Fitting a helical minibinder around a methionine on HPr

A methionine sits on one of the helices of the bacterial phosphocarrier protein HPr, offering a long, flexible, oily side chain to anything that docks there. Around it lie other nonpolar residues, along with serines and charged groups. This patch is the target for a 68-residue minibinder, whose variants are compared here one swap at a time. All the structures and binding effects are computed predictions, and none has been measured.

The HPr sequence: MERTYVLTSETGLHARPATNFVKFIASLPVEVHLIHKNFTADAKSIMAIMSLGLAKGEVFRLRVADEHQAYLDKIEDYMRLNQLIE

The starting binder: SEEAEERWIRRLLASDKRRLERAVEKAKTGGEAAQAMARKIASILRGLYIVLLGEPDAEVEELVREVS

A model of the two together, with the target as the first chain:
Amino acid sequence: MERTYVLTSETGLHARPATNFVKFIASLPVEVHLIHKNFTADAKSIMAIMSLGLAKGEVFRLRVADEHQAYLDKIEDYMRLNQLIE
Amino acid sequence: SEEAEERWIRRLLASDKRRLERAVEKAKTGGEAAQAMARKIASILRGLYIVLLGEPDAEVEELVREVS
């Protein structure tokens, strides 16, 4: 199960926003992957997420197992609330 | 608590440290792309220790020098 997003955060996912994002995702009992182009990052790794170099306006995807679609909805709500997307 | 958050951050960064070690090892026999990736993530992890924990990590500093 994958969904596509556009990063709208002015600062992108650097140290502090990436830490807060990972903290939220780490609270979920499921694997989450963040994909940008042909690179896949474990979304529970601050270093891996930052290594993608996502900037404002860039496209990324989030992946969870199909049975975990509800957790992807929760992550979407988090990203909207924290102005990472839309 | 602030102490619990610091312990959690240290655990996550320790996991990233193991990932960096593997990347540095692969860079020893890899091409320019593998070496560039190792330098990039080494720089990121070095910065994370300083920004999030207020001090460098000795092991990470050694890995940074190794890929420099």
């Amino acid at each position: 199960m994958e969904r596509t997003y556009v990063l709208t955060s002015e600062t992108g996912l650097h140290a502090r926003p990436a830490t807060n994002f990972v903290k939220f995702i780490a609270s979920l009992p499921v694997e989450v992957h963040l994909i940008h182009k042909n690179f896949t990052a474990d979304a529970k790794s601050i270093m891996a997420i930052m290594s993608l170099g996502l900037a404002k306006g860039e496209v990324f995807r989030l992946r969870v197992a199909d049975e975990h679609q509800a957790y992807l909805d929760k992550i979407e709500d988090y990203m909207r609330l924290n102005q990472l997307i839309e | 608590s602030e102490e619990a958050e610091e312990r959690w951050i240290r655990r996550l960064l320790a996991s990233d440290k193991r990932r960096l070690e593997r990347a540095v090892e692969k860079a020893k026999t890899g091409g320019e792309a593998a070496q560039a990736m190792a330098r990039k993530i080494a720089s990121i992890l070095r910065g994370l220790y300083i920004v999030l924990l207020g001090e460098p990590d000795a092991e990470v500093e050694e890995l940074v020098r190794e890929v420099s």

The binder meets HPr with two helices. From its second helix, Ile41, Ile44, Leu45 and Leu48 gather around that methionine, HPr's Met47, with the binder's Lys40 and Leu52 at either end of the row. Its first helix contributes the nonpolar Trp8 and Leu12 and the charged Glu5, Asp16 and Arg19. Each candidate is made from the best design so far, called the reference, and judged against it. The starting binder is the first reference.

In this binder, swapping Leu45 to Trp is predicted to reduce binding sharply. The leucine sits on the second helix and rests against HPr's Met47. With tryptophan there, the complex has no reliable modelled arrangement. A plausible reading is that the double ring is too bulky for the space beside the methionine.

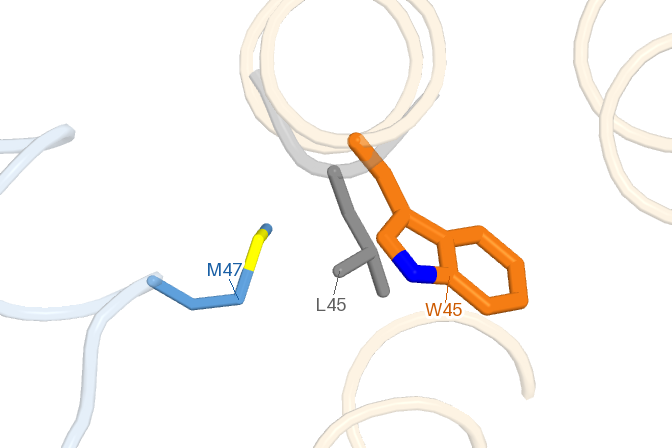
Binder Leu45 to Trp beside HPr's Met47, with the old side chain in gray, the new one in orange and the target in blue. Dashes in these pictures mark polar contacts in a single prediction; the text counts only contacts that most of the models share.

With Asp16 changed to Leu on the binder's first helix, the interface is expected to become much weaker. The aspartate hydrogen bonds to HPr's Ser45 and to the backbone of Met47. Leucine lies against the target's Ile46 and Met47, but its side chain cannot make those bonds. Elsewhere, binder Trp8 gains a contact with HPr's Thr19, while Glu5, Lys40 and Leu45 lose interactions with the target. Nonpolar contact seems a poor trade for the polar anchor.

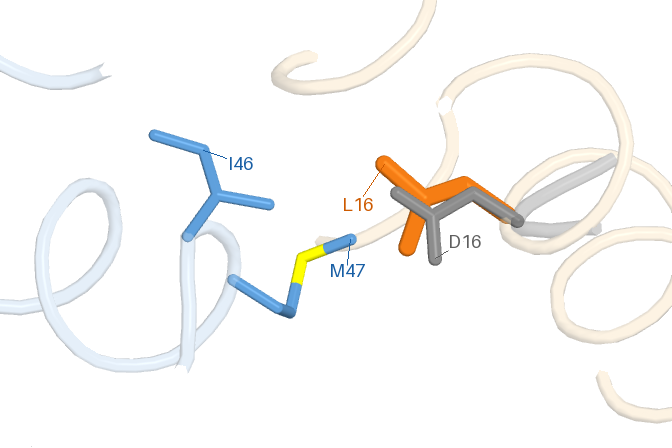
Binder Asp16 to Leu near HPr's Ile46 and Met47, with the old binder laid onto the new pose.

Once Leu52 to Ser is introduced, the design becomes a far weaker binder in the prediction. This second-helix leucine leans on HPr's Arg16, whose long side chain offers a hydrocarbon stem as well as a charge. Serine is probably too short and polar to cover it, and the candidate has no convincing docked position.

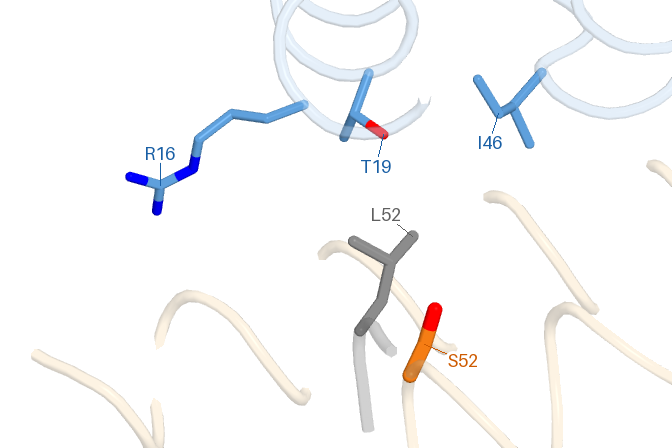
Binder Leu52 to Ser, shown with HPr's Arg16, Thr19 and Ile46.

Computed binding after the binder's Arg19 to Pro swap is greatly reduced. From the first helix, the arginine forms a salt bridge with HPr's Asp42, hydrogen bonds to Ser45 and touches Met47. Proline cannot supply the polar interactions and tends to disrupt helices. Either could explain why the binder can no longer be placed with confidence.

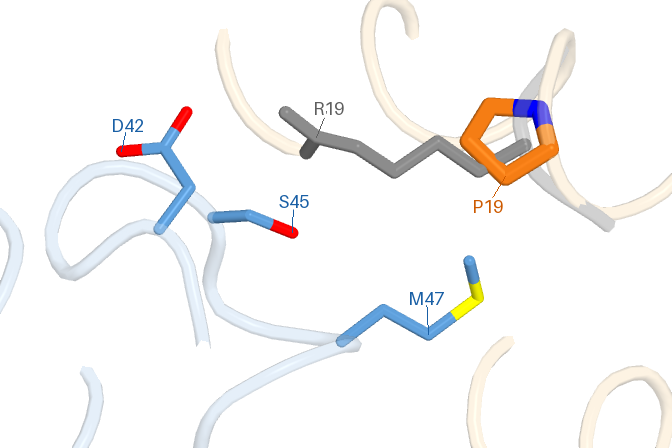
Binder Arg19 to Pro, with the target's Asp42, Ser45 and Met47.

Changing the binder's Asp16 to Ile cuts predicted binding severely, and no dependable pose emerges. Like leucine, isoleucine has no side-chain oxygen to accept hydrogen bonds from HPr's Ser45 or the Met47 backbone. That shared lack suggests that polarity matters more here than the shape of the replacement.

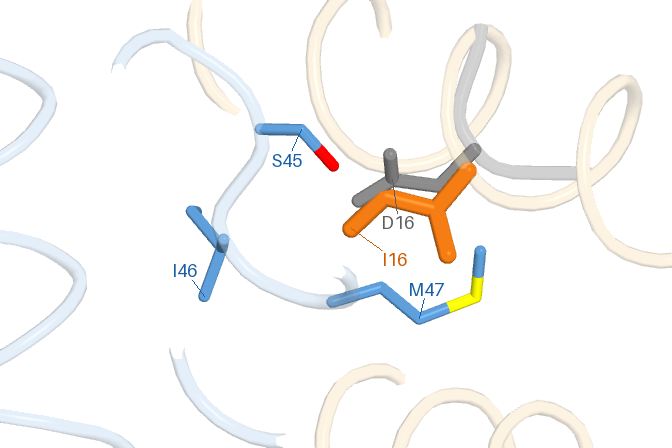
Binder Asp16 to Ile near HPr's Ser45, Ile46 and Met47, with the variant laid onto the earlier design's pose.

Under Ile44 to Val, on the binder's second helix, the modelled interface is about as strong as before. Isoleucine spans HPr's Met47, Met50 and Ser51, whereas valine, a carbon shorter, reaches only Met47. Binder Leu12 also picks up a contact with the target's Val22. The extra reach appears dispensable, but trimming it brings no advantage, so the reference keeps Ile44.

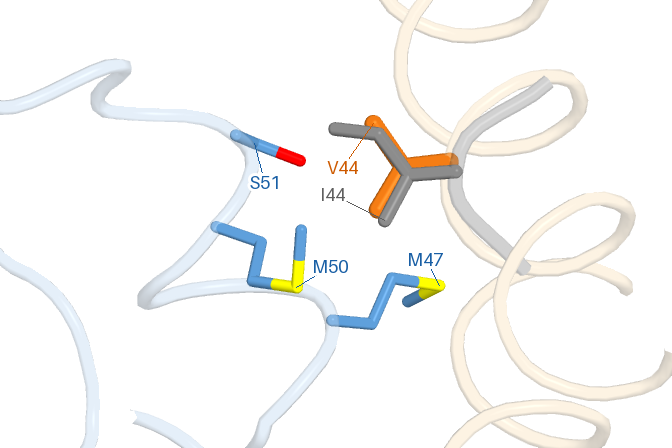
Binder Ile44 to Val, alongside HPr's Met47, Met50 and Ser51.

With Arg19 to Ile in place, the binder is predicted to hold HPr far more weakly. Its position on the target becomes uncertain. Isoleucine fits a helix much better than proline does, so the likelier common cause is the loss of arginine's long reach and its polar links to HPr's Asp42 and Ser45.

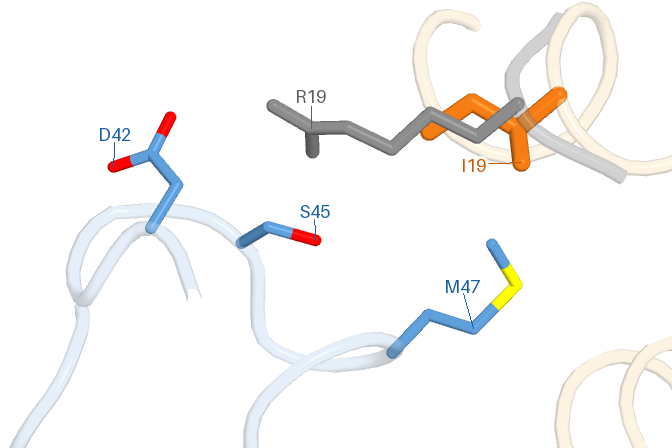
Binder Arg19 to Ile, shown with HPr's Asp42, Ser45 and Met47.

After the binder's Leu45 to Ile swap, expected binding is much lower. The contact with HPr's Met47 gives way to a complex that cannot be modelled reliably. Isoleucine is the same size as leucine but branches nearer the backbone. Together with the tryptophan result, this suggests that the position is sensitive to shape, and that being oily is not enough.

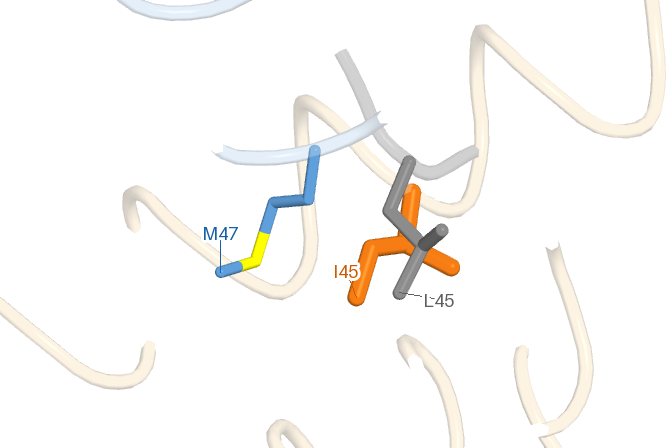
Binder Leu45 to Ile next to the target's Met47.

In this binder, Ile41 to Leu boosts predicted binding by a wide margin. Both side chains touch HPr's Met47 from the second helix, and the only added contact is binder Arg19 settling against its salt-bridge partner, HPr's Asp42. The contacts alone hardly explain so large a gain. Leucine may fit the methionine better, and it generally favors helices more than isoleucine does. This candidate becomes the reference, and Leu41 is carried forward.

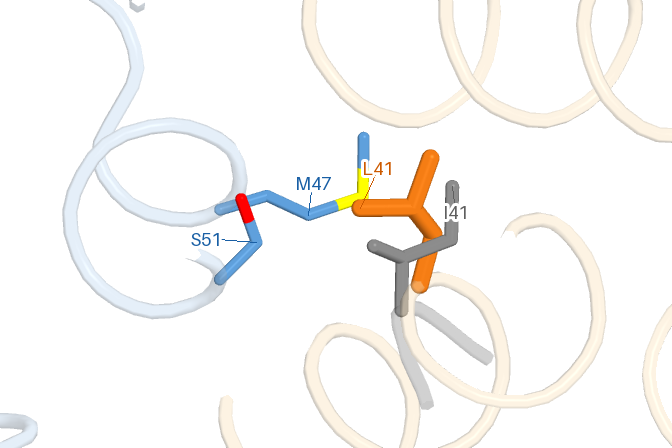
Binder Ile41 to Leu, with HPr's Met47 and Ser51.

Under Leu12 to Trp, on the binder's first helix, the computed interface becomes weaker. Leucine touches HPr's Ile46. Tryptophan keeps that contact, extends to the target's Thr19, Val22 and Lys23, and hydrogen bonds to its Lys44 backbone. Other contacts shift, however: binder Trp8 trades HPr's Val22 for Ala26, binder Leu48 leaves HPr's Ala15, and binder Val51 loses a backbone hydrogen bond to HPr's Arg16. The big ring may win its contacts at the expense of the overall fit.

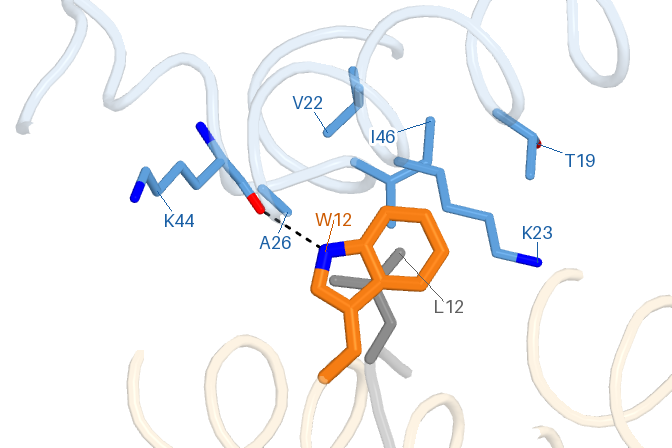
Binder Leu12 to Trp among HPr's Thr19, Val22, Lys23, Ala26, Lys44 and Ile46.

Once Lys17 to Arg is introduced, the binder's predicted grip is about the same. Neither side chain makes lasting contact with HPr from this first-helix position, and both are positively charged. The bond from binder Val51 to HPr's Arg16 disappears here too, so its loss alone probably does not explain the previous result. The reference keeps Lys17.

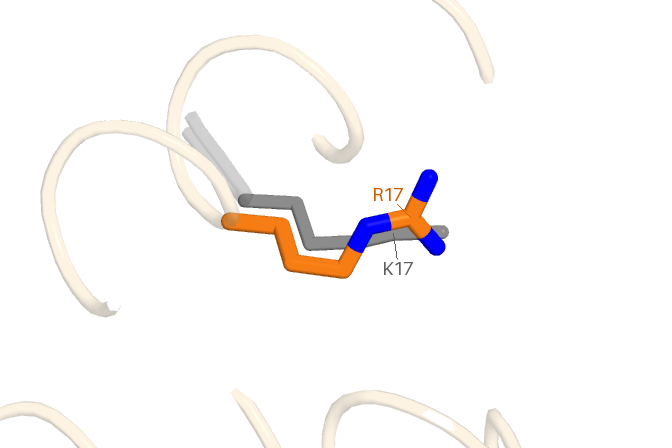
Binder Lys17 to Arg, with no target residue close enough to be drawn.

Modelled binding after the binder's Leu12 to Ala swap is improved. Where leucine rests against HPr's Ile46, alanine only grazes it, and no new contact accounts for the gain. Alanine is an excellent helix former, and a small side chain may let its neighbors seat more comfortably, which would also fit the setback with tryptophan. This candidate, carrying Ala12 and Leu41, becomes the reference.

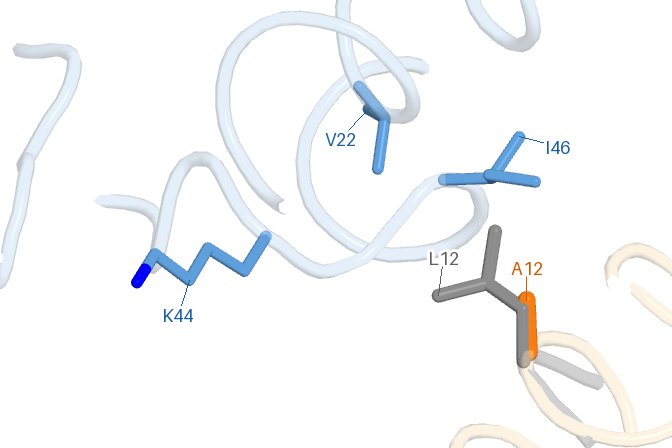
Binder Leu12 to Ala, shown with the target's Val22, Lys44 and Ile46.

Swapping the binder's Glu5 to Asn does little to alter predicted binding. Near the start of the first helix, a salt bridge to HPr's Lys23 becomes a hydrogen bond to the same residue, and binder Ile9 gains contact with HPr's Thr19. A neutral polar partner seems to serve this lysine about as well as a charged one. Glu5 stays in the reference.

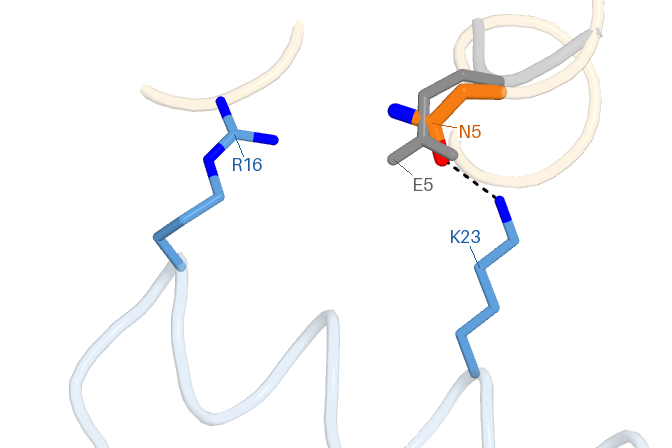
Binder Glu5 to Asn, with HPr's Arg16 and Lys23.

When Asp16 to Leu is made in the current reference, the interface is expected to become far weaker. Here the binder's aspartate hydrogen bonds to HPr's Ser45 and to the backbone of both Ile46 and Met47. Backbone amides at the start of a helix are natural partners for a negative charge, and leucine would leave them unsatisfied. No trustworthy pose results, even with Ala12 and Leu41 present.

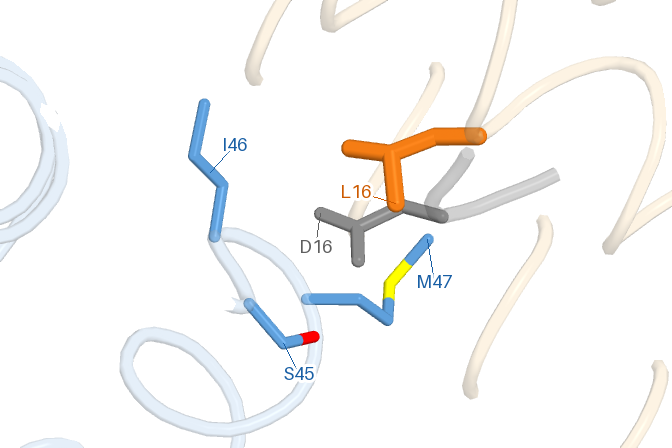
Binder Asp16 to Leu beside the target's Ser45, Ile46 and Met47.

With Leu41 changed to Phe, the binder is computed to be neither appreciably tighter nor weaker. The ring keeps the contact with HPr's Met47 and extends to Ser51, while binder Asp16 nestles against HPr's Ser45. There appears to be room for an aromatic group, and phenylalanine, like leucine, lacks isoleucine's branch next to the backbone. The reference retains Leu41.

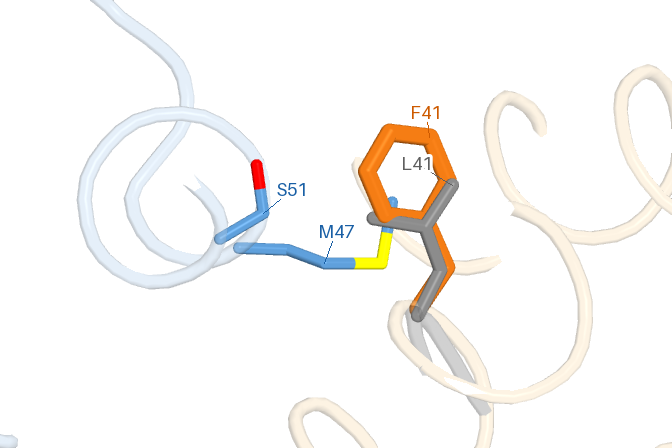
Binder Leu41 to Phe, alongside HPr's Met47 and Ser51.

Predicted binding after the binder's Leu48 to Arg swap falls steeply. This second-helix leucine sits in a nonpolar patch formed by HPr's Ala15, Ile46, Met47 and Met50. Arginine would bring a long, charged side chain into those oily surroundings, a likely reason that the candidate finds no well-defined place on the target.

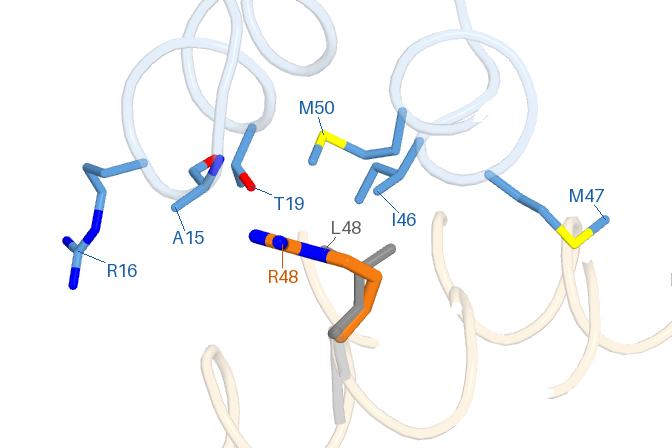
Binder Leu48 to Arg among HPr's Ala15, Arg16, Thr19, Ile46, Met47 and Met50.

The best design of the series combines Ile41 to Leu with Leu12 to Ala. Its predicted binding is far better than that of the starting binder, and its interface is modelled with confidence.

Its sequence: SEEAEERWIRRALASDKRRLERAVEKAKTGGEAAQAMARKLASILRGLYIVLLGEPDAEVEELVREVS

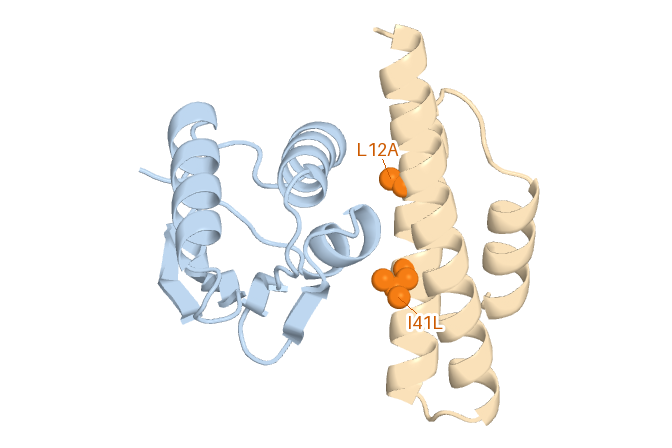
The whole final complex, with HPr in pale blue, the binder in pale orange and the binder's changed side chains, Ala12 and Leu41, as orange spheres.

Against this target, the predictions favor a carefully shaped nonpolar cradle for Met47. The binder's Leu41, Ile44, Leu45 and Leu48 provide it, joined in the final model by Leu20. Leucine or phenylalanine suits position 41, and isoleucine or valine suits position 44. Positions 45 and 48 do best with leucine among the residues tried, as does position 52, which covers HPr's Arg16.

They also favor specific polar partners beside the cradle: an aspartate at binder position 16 for HPr's Ser45 and the adjoining backbone, and an arginine at position 19 for HPr's Asp42. Farther out, binder Trp8 lies against the target's Val22 and Lys23, and binder Lys40 bonds to the target's Ser51 backbone, though neither is varied here. Binder position 5 accepts glutamate or asparagine, and position 12 does best with a small alanine.

The changes to avoid, according to the predictions, are nonpolar replacements for the binder's Asp16 and Arg19, a bulky ring at position 12 or 45, isoleucine at 41 or 45, a positive charge at 48 and a small polar residue at 52.